Substitutions in a minibinder against a thioredoxin-like protein

The target was a thioredoxin-like fold domain-containing protein from Cyanophyceae.

Target sequence: MDTLNIEIIGLNTESRRLLENNVCTAVAKLGVPAKVNCNSDLGEINRRRLRCTPALIVNGQIICQGKILASKQIQSLLLESIG

Starting binder sequence: GNPAFIKKLLNILRESVKKKLSEITAFVALMELLEDEEKYLSKSKRRKAKKYKKELRKKPSVKKLIEVFKELFKFSKKDEEEIDKLANEFLKQQ

Predicted complex (target, then binder):
């Protein structure tokens, strides 16, 4: 199983940190190899043409924008990403 | 004032000017900041914030969003002048 590349793009806010925690919890519960990186560079918002932040990106695909997914929702989405 | 709040606001504007970011990018960042900071507002101002955010989502505007920040939060005259200077410079680039 290849390592998941997970990016969280958004300002250094409580909402982004909550999403980050939920992602880390989901990764831990699934036991999958993953790299989780947070990025607050406004250039990334611009380059990716995001319409809302924080954004969750898995293996280059934007999974959600402007929504704080719960850990269980993230688990399901990560499983779909490796299938 | 919250010193971290004003620093974040100015940083968004400075980076927007420096990197010549699109208006929508600056708007997205400023909206995330507003949503993060509105919990410190009085009940009456949180109600106004909710109404203003609804209007802004229909018609995004950095100029209007800056006006909303100035109405809902208190800034020193020095900070307001810097906000206005950067916002005007950014909008001129657009």
């Amino acid at each position: 199983m290849d390592t998941l590349n997970i990016e969280i793009i958004g300002l250094n806010t409580e909402s982004r940190r909550l999403l980050e925690n939920n992602v880390c919890t989901a990764v831990a519960k699934l036991g999958v190899p993953a790299k989780v990186n947070c990025n607050s560079d406004l250039g990334e918002i611009n380059r990716r043409r995001l319409r809302c932040t924080p954004a969750l990106i898995v293996n280059g695909q934007i999974i959600c924008q402007g929504k704080i997914l719960a850990s269980k929702q993230i688990q399901s989405l990560l499983l779909e990403s490796i299938g | 004032g919250n010193p971290a709040f004003i620093k974040k606001l100015l940083n968004i504007l400075r980076e927007s000017v420096k990197k010549k970011l699109s208006e929508i990018t600056a708007f997205v960042a400023l909206m995330e900041l507003l949503e993060d900071e509105e919990k410190y507002l009085s009940k009456s101002k949180r109600r106004k914030a909710k109404k203003y955010k609804k209007e802004l989502r229909k018609k995004p505007s950095v100029k209007k969003l800056i006006e909303v920040f100035k109405e809902l939060f208190k800034f020193s005259k020095k900070d307001e002048e810097e906000i206005d200077k950067l916002a005007n410079e950014f909008l001129k680039q657009q």

All structures and binding changes described here were computed, not measured.

The first design made I24M in binder helix 2, where isoleucine rested against target R51. Its predicted interface was likely better than that of the start. Methionine only grazed target L50 and R51, so the contacts did not explain the gain. This design became the template, the best so far and the base for further substitutions.

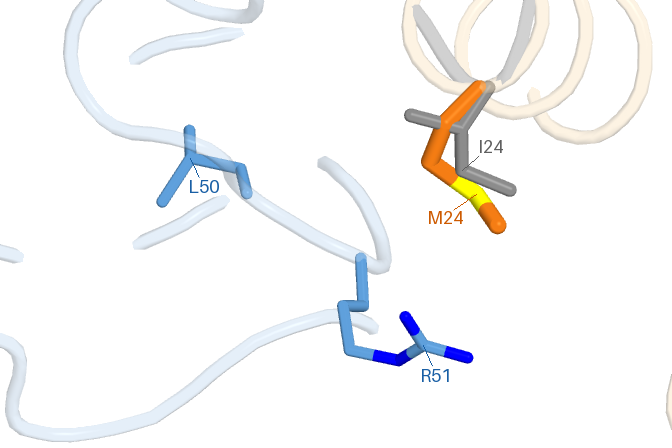
I24M beside target L50 and R51, with the old side chain gray, the new one orange and target residues blue. These views use one predicted model apiece and draw its polar contacts as dashes; the text goes by what most predictions agree on, which may be fewer bonds.

S22T+V28I+I66V changed a loop serine hydrogen-bonded to target N46, a helix 2 valine against target I45, R51, C52 and T53, and a helix 4 residue without steady contact. The variant was a far weaker predicted binder than the template. The hydrogen bonds to target N46 disappeared, and binder I28 lost target T53. Isoleucine may have been too bulky, but its effect was not isolated.

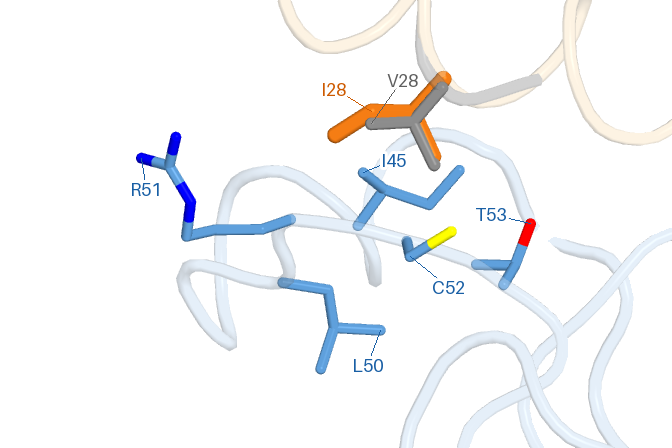
V28I among target I45, R51, C52 and T53.

L21N+S22D replaced the loop leucine touching target L42 and N46 and the serine bonded to target N46. In silico, affinity was on par with the template, which was kept. Both new residues made only glancing contact, while binder T25 and A29 gained packing against target L42, perhaps offsetting the lost bonds to target N46.

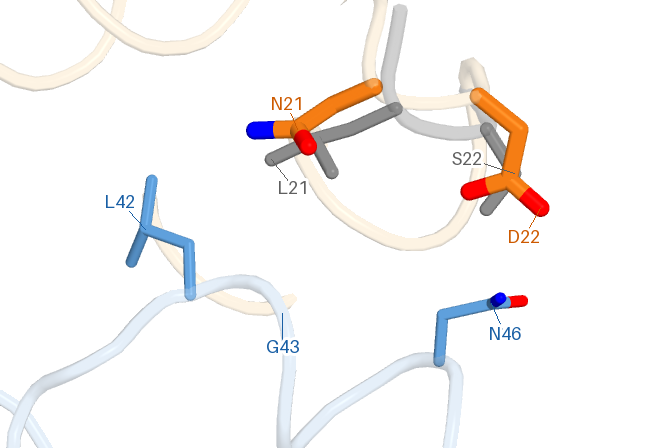
L21N+S22D near target L42, G43 and N46.

E32Y replaced a helix 2 glutamate that hydrogen-bonded to target T13, T53 and the backbone of target L11. The predicted interface was likely far worse than the template's, and the binder could not be placed reliably. An aromatic ring probably could not stand in for a compact carboxylate accepting hydrogen bonds from several directions.

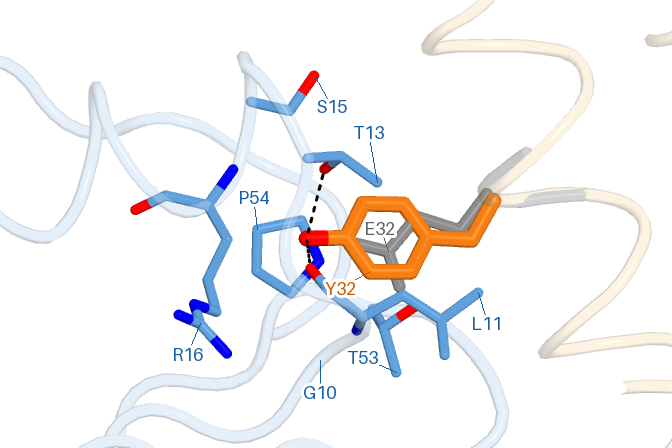
E32Y near target G10, L11, T13 and T53.

L21I+K39N altered the loop leucine against target L42 and N46 and a helix 2 lysine salt-bridged to target E14. This variant was predicted to bind more weakly than the template. Isoleucine kept the leucine's partners, but asparagine made no lasting contact, and binder V28 lost target I45. The missing charge pair was a plausible cause.

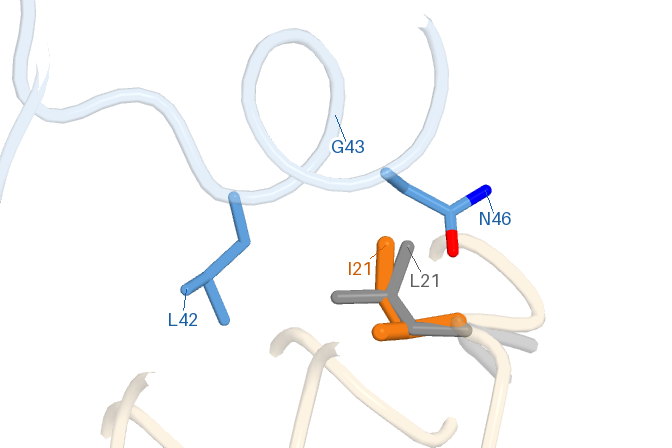
L21I beside target L42, G43 and N46.

L21M+D36R+K39Y changed the same leucine and lysine, plus a helix 2 aspartate that touched target T13 and hydrogen-bonded to the backbone of target E14. Computed affinity fell far below the template's, with no dependable binding arrangement. Arginine might seem suited to the acidic target E14, but removing both of that residue's partners may have outweighed any attraction.

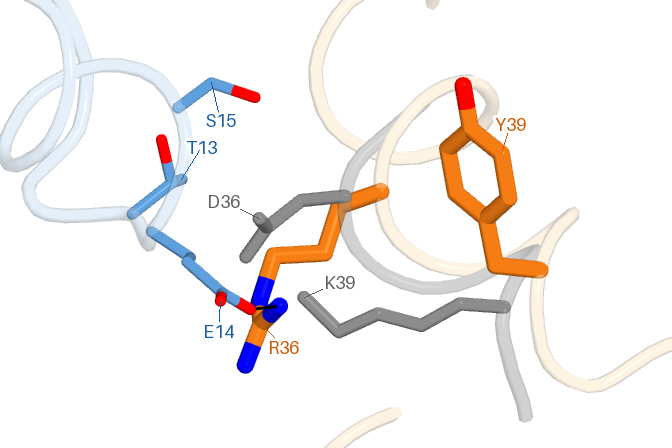
D36R+K39Y near target T13, E14 and S15.

L21T+T25M replaced that loop leucine and a helix 2 threonine that lay against target I45 and hydrogen-bonded to target N46. The modelled interface was likely much poorer than the template's, and no trustworthy complex emerged. Methionine is longer and lacks a hydroxyl, so it may have fitted badly, although either substitution could have been responsible.

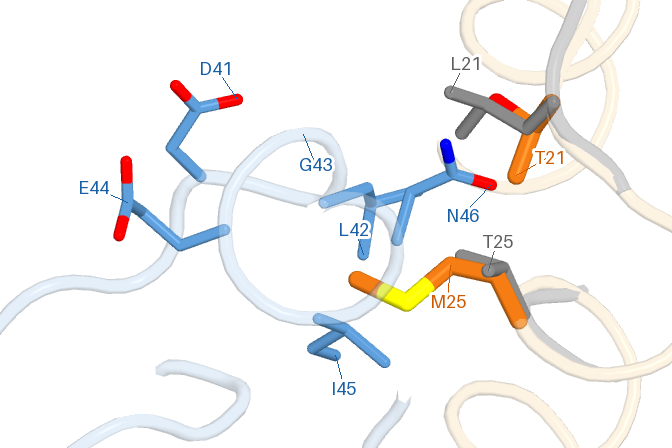
L21T+T25M, laid onto the earlier design's pose, near target L42, I45 and N46.

E15R+V28I changed a helix 1 glutamate that brushed target L42 and the valine against target I45 and R51 through T53. The variant was expected to bind far more weakly than the template, and its placement was uncertain. Both designs containing V28I had now fared very badly, which suggested, without proving, that the site had little spare room.

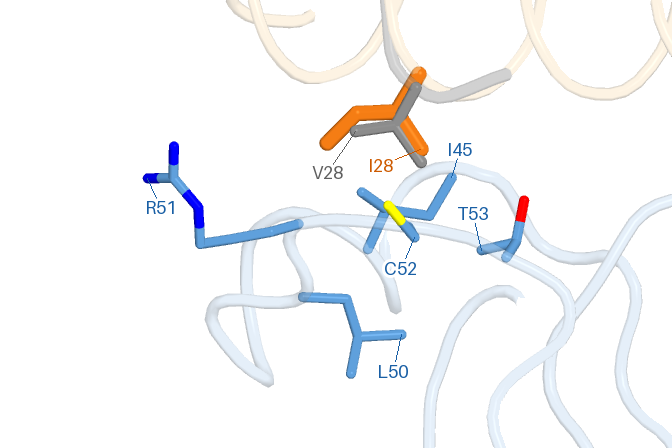
V28I with target I45, L50, R51, C52 and T53.

D36L replaced the aspartate that touched target T13 and bonded to the backbone of target E14, close to that residue's negative charge. In silico, affinity declined relative to the template. Leucine merely skimmed target N12, and binder E32 lost its bond to target T13. Giving up polar contacts apparently cost more than relieving the repulsion saved.

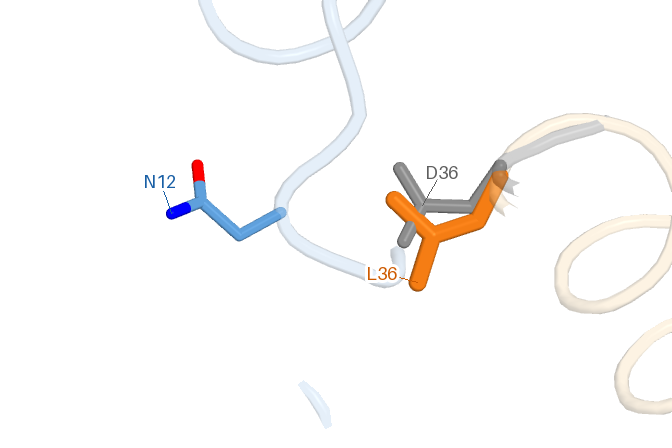
D36L near target N12, with the old binder laid onto the new pose.

L21P+E32T changed the loop leucine on target L42 and N46 and the glutamate bonded to target L11, T13 and T53. Its predicted interface was likely far worse than the template's, with no convincing bound position. Threonine was probably too short to reach the glutamate's partners, though proline could also have distorted the loop.

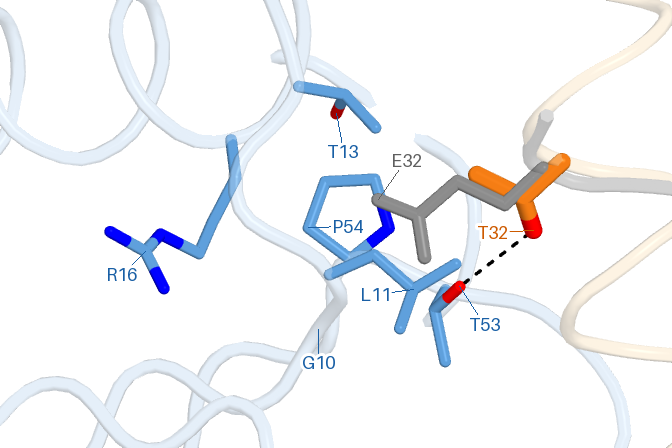
E32T near target G10, L11, T13 and T53.

F5M+K18E+E35H changed two residues in helix 1 and one in helix 2, none in steady contact with the target. The variant was a stronger predicted binder than the template and replaced it. Histidine lightly touched target S15, while binder E15 now packed against target L42 and bonded to its backbone, despite approaching the acidic target D41. The benefit may have been indirect, and no single substitution could be credited.

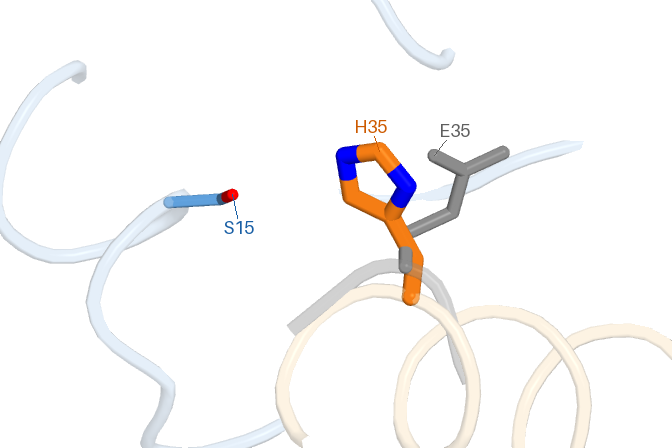
E35H beside target S15.

L9V+K20G altered a helix 1 leucine and a loop lysine, neither with a lasting target contact. Computed affinity improved over the template, and both substitutions were carried forward. The new residues also stayed off the target, and binder K8 lost its bond to the backbone of target N12, so the contacts left the gain unexplained.

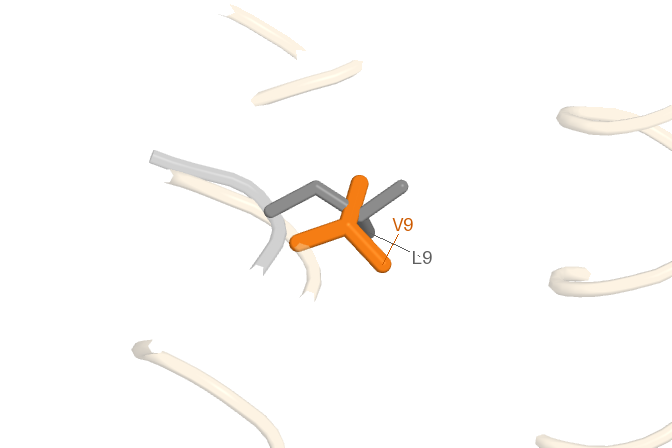
L9V, with no target residue close enough to draw.

S16Y replaced a helix 1 serine that just reached target L42. The predicted interface was likely far worse than the template's. Tyrosine found no stable partner, and target L42 lost both its backbone bond to binder E15 and its packing with binder A29. The large ring may have disturbed how the helices sat around that leucine.

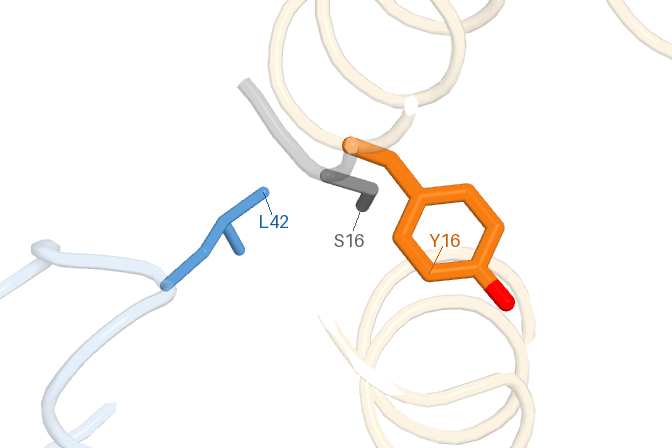
S16Y beside target L42.

I12F+K19R+S22V changed two helix 1 residues, one against target L42 and one salt-bridged to target D41, plus the loop serine bonded to target N46. The variant was a much weaker predicted binder than the template. Each new residue kept its partner, though valine bonded only through its backbone. Target L42 lost its bond to binder E15 and its packing with binder T25 and A29, suggesting that added bulk had loosened the fit.

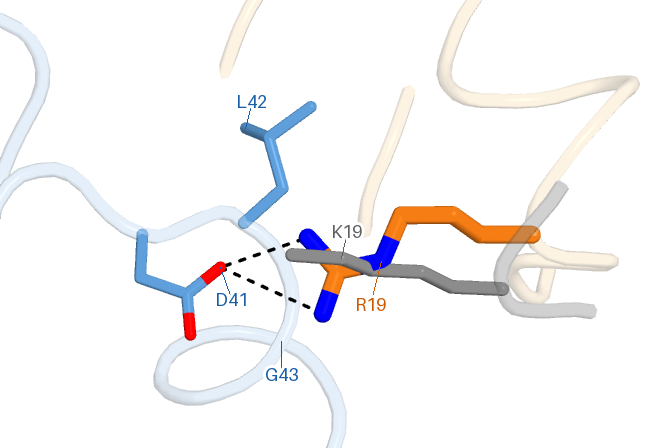
K19R near target D41, L42 and G43.

D36E lengthened the aspartate that contacted target T13 and the backbone of target E14. In silico, affinity matched that of the template, which stayed in place. Glutamate still touched target T13 and bonded to target S15 instead, while binder E32 lost contact with target T13. The replacement hydrogen bond may have compensated.

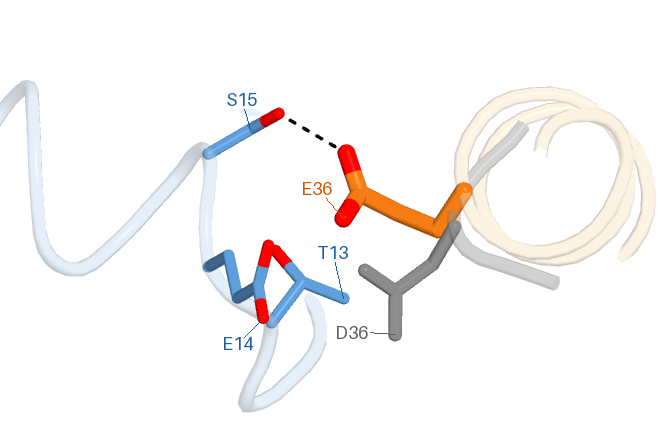
D36E beside target T13, E14 and S15.

D36Y put a ring in place of the same aspartate beside target T13 and E14. The modelled interface was likely worse than the template's. Tyrosine lay against target S15 and P54 but formed no hydrogen bond. Binder E32 lost target T13, as it had without penalty in D36E, so the missing polar bond at position 36 seemed the likelier cause.

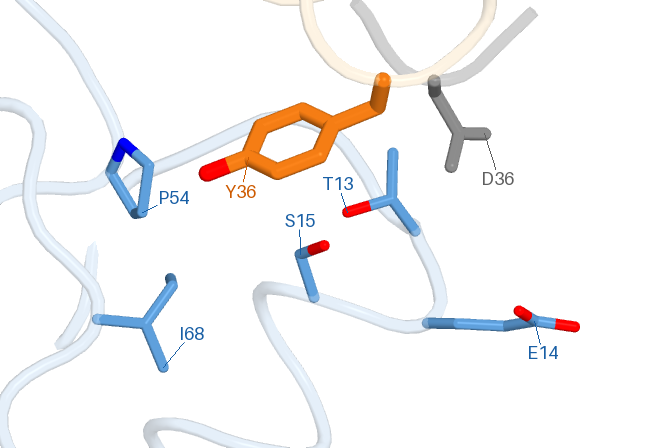
D36Y near target T13, E14, S15 and P54.

K19A+A29G+D36Y replaced the lysine paired with target D41, a helix 2 alanine against target L42, and that aspartate. The variant was predicted to bind far more weakly than the template and had no reliable docked position. Because D36Y alone cost less, losing the salt bridge or putting flexible glycine in a helix probably added to the damage.

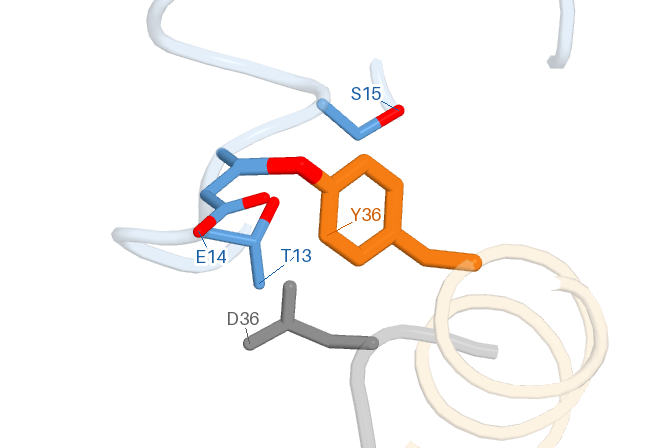
D36Y beside target T13, E14 and S15.

E15W+S16V changed the helix 1 glutamate bonded to the backbone of target L42 and the serine that grazed the same leucine. Computed affinity declined relative to the template. Tryptophan lay against target D41 and L42, and valine's contact remained marginal. The backbone bond vanished, binder I12 left target L42, and binder K19 lost its salt bridge, perhaps crowded out by the ring.

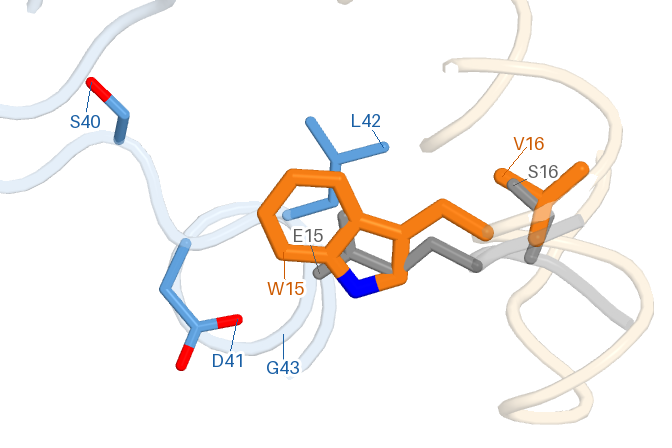
E15W+S16V near target S40, D41, L42 and G43.

K53R+L65V changed binder residues in helices 3 and 4, neither steadily touching the target. The predicted interface was likely better than the template's, and both substitutions were kept. Neither new residue engaged the target. The only new feature, binder K39 approaching the similarly charged target R17, did not account for the improvement.

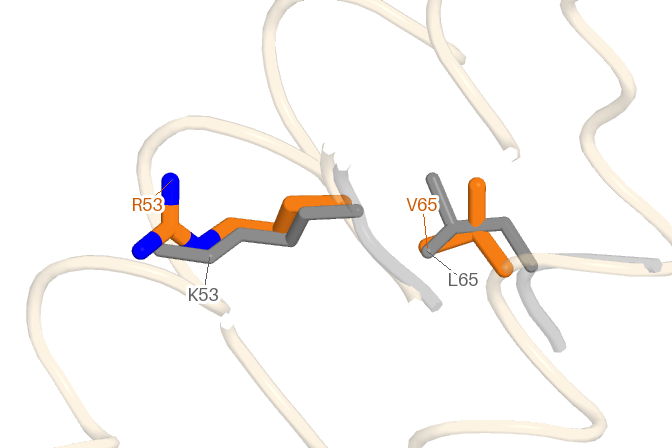
K53R+L65V, with no target residue near enough to draw.

That design was the best overall. It carried F5M+L9V+K18E+K20G+I24M+E35H+K53R+L65V and was predicted to bind far better than the start.

Final binder sequence: GNPAMIKKVLNILRESVEKGLSEMTAFVALMELLHDEEKYLSKSKRRKAKKYRKELRKKPSVKKVIEVFKELFKFSKKDEEEIDKLANEFLKQQ

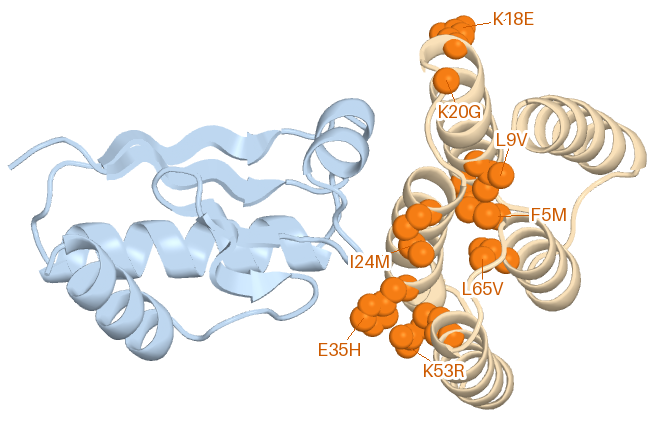
The final complex, with the target pale blue, the binder pale orange and side chains that differ from the start as orange spheres.

Against this target, the predictions favored a close fit around target L42, supplied by binder I12, E15, L21, T25 and A29, with valine at position 28 against target I45 and R51 through T53. They favored glutamate at position 32, bonding to target L11, T13 and T53, and an acidic hydrogen-bonding residue at 36, either aspartate or glutamate. Lysines at 19 and 39 paired with target D41 and E14, though neither was tested alone. Binder S22 and T25 offered hydroxyls to target N46, but one design lost those bonds without predicted cost.

The predictions disfavored tyrosine at binder positions 16 and 32, and leucine or tyrosine at 36. Less certainly, since the substitutions came in combination, they disfavored extra bulk at 12, 15, 25 and 28 and the loss of either salt bridge. The favored designs kept the central contact residues and varied those at the rim or away from the interface, for reasons the contacts mostly did not reveal.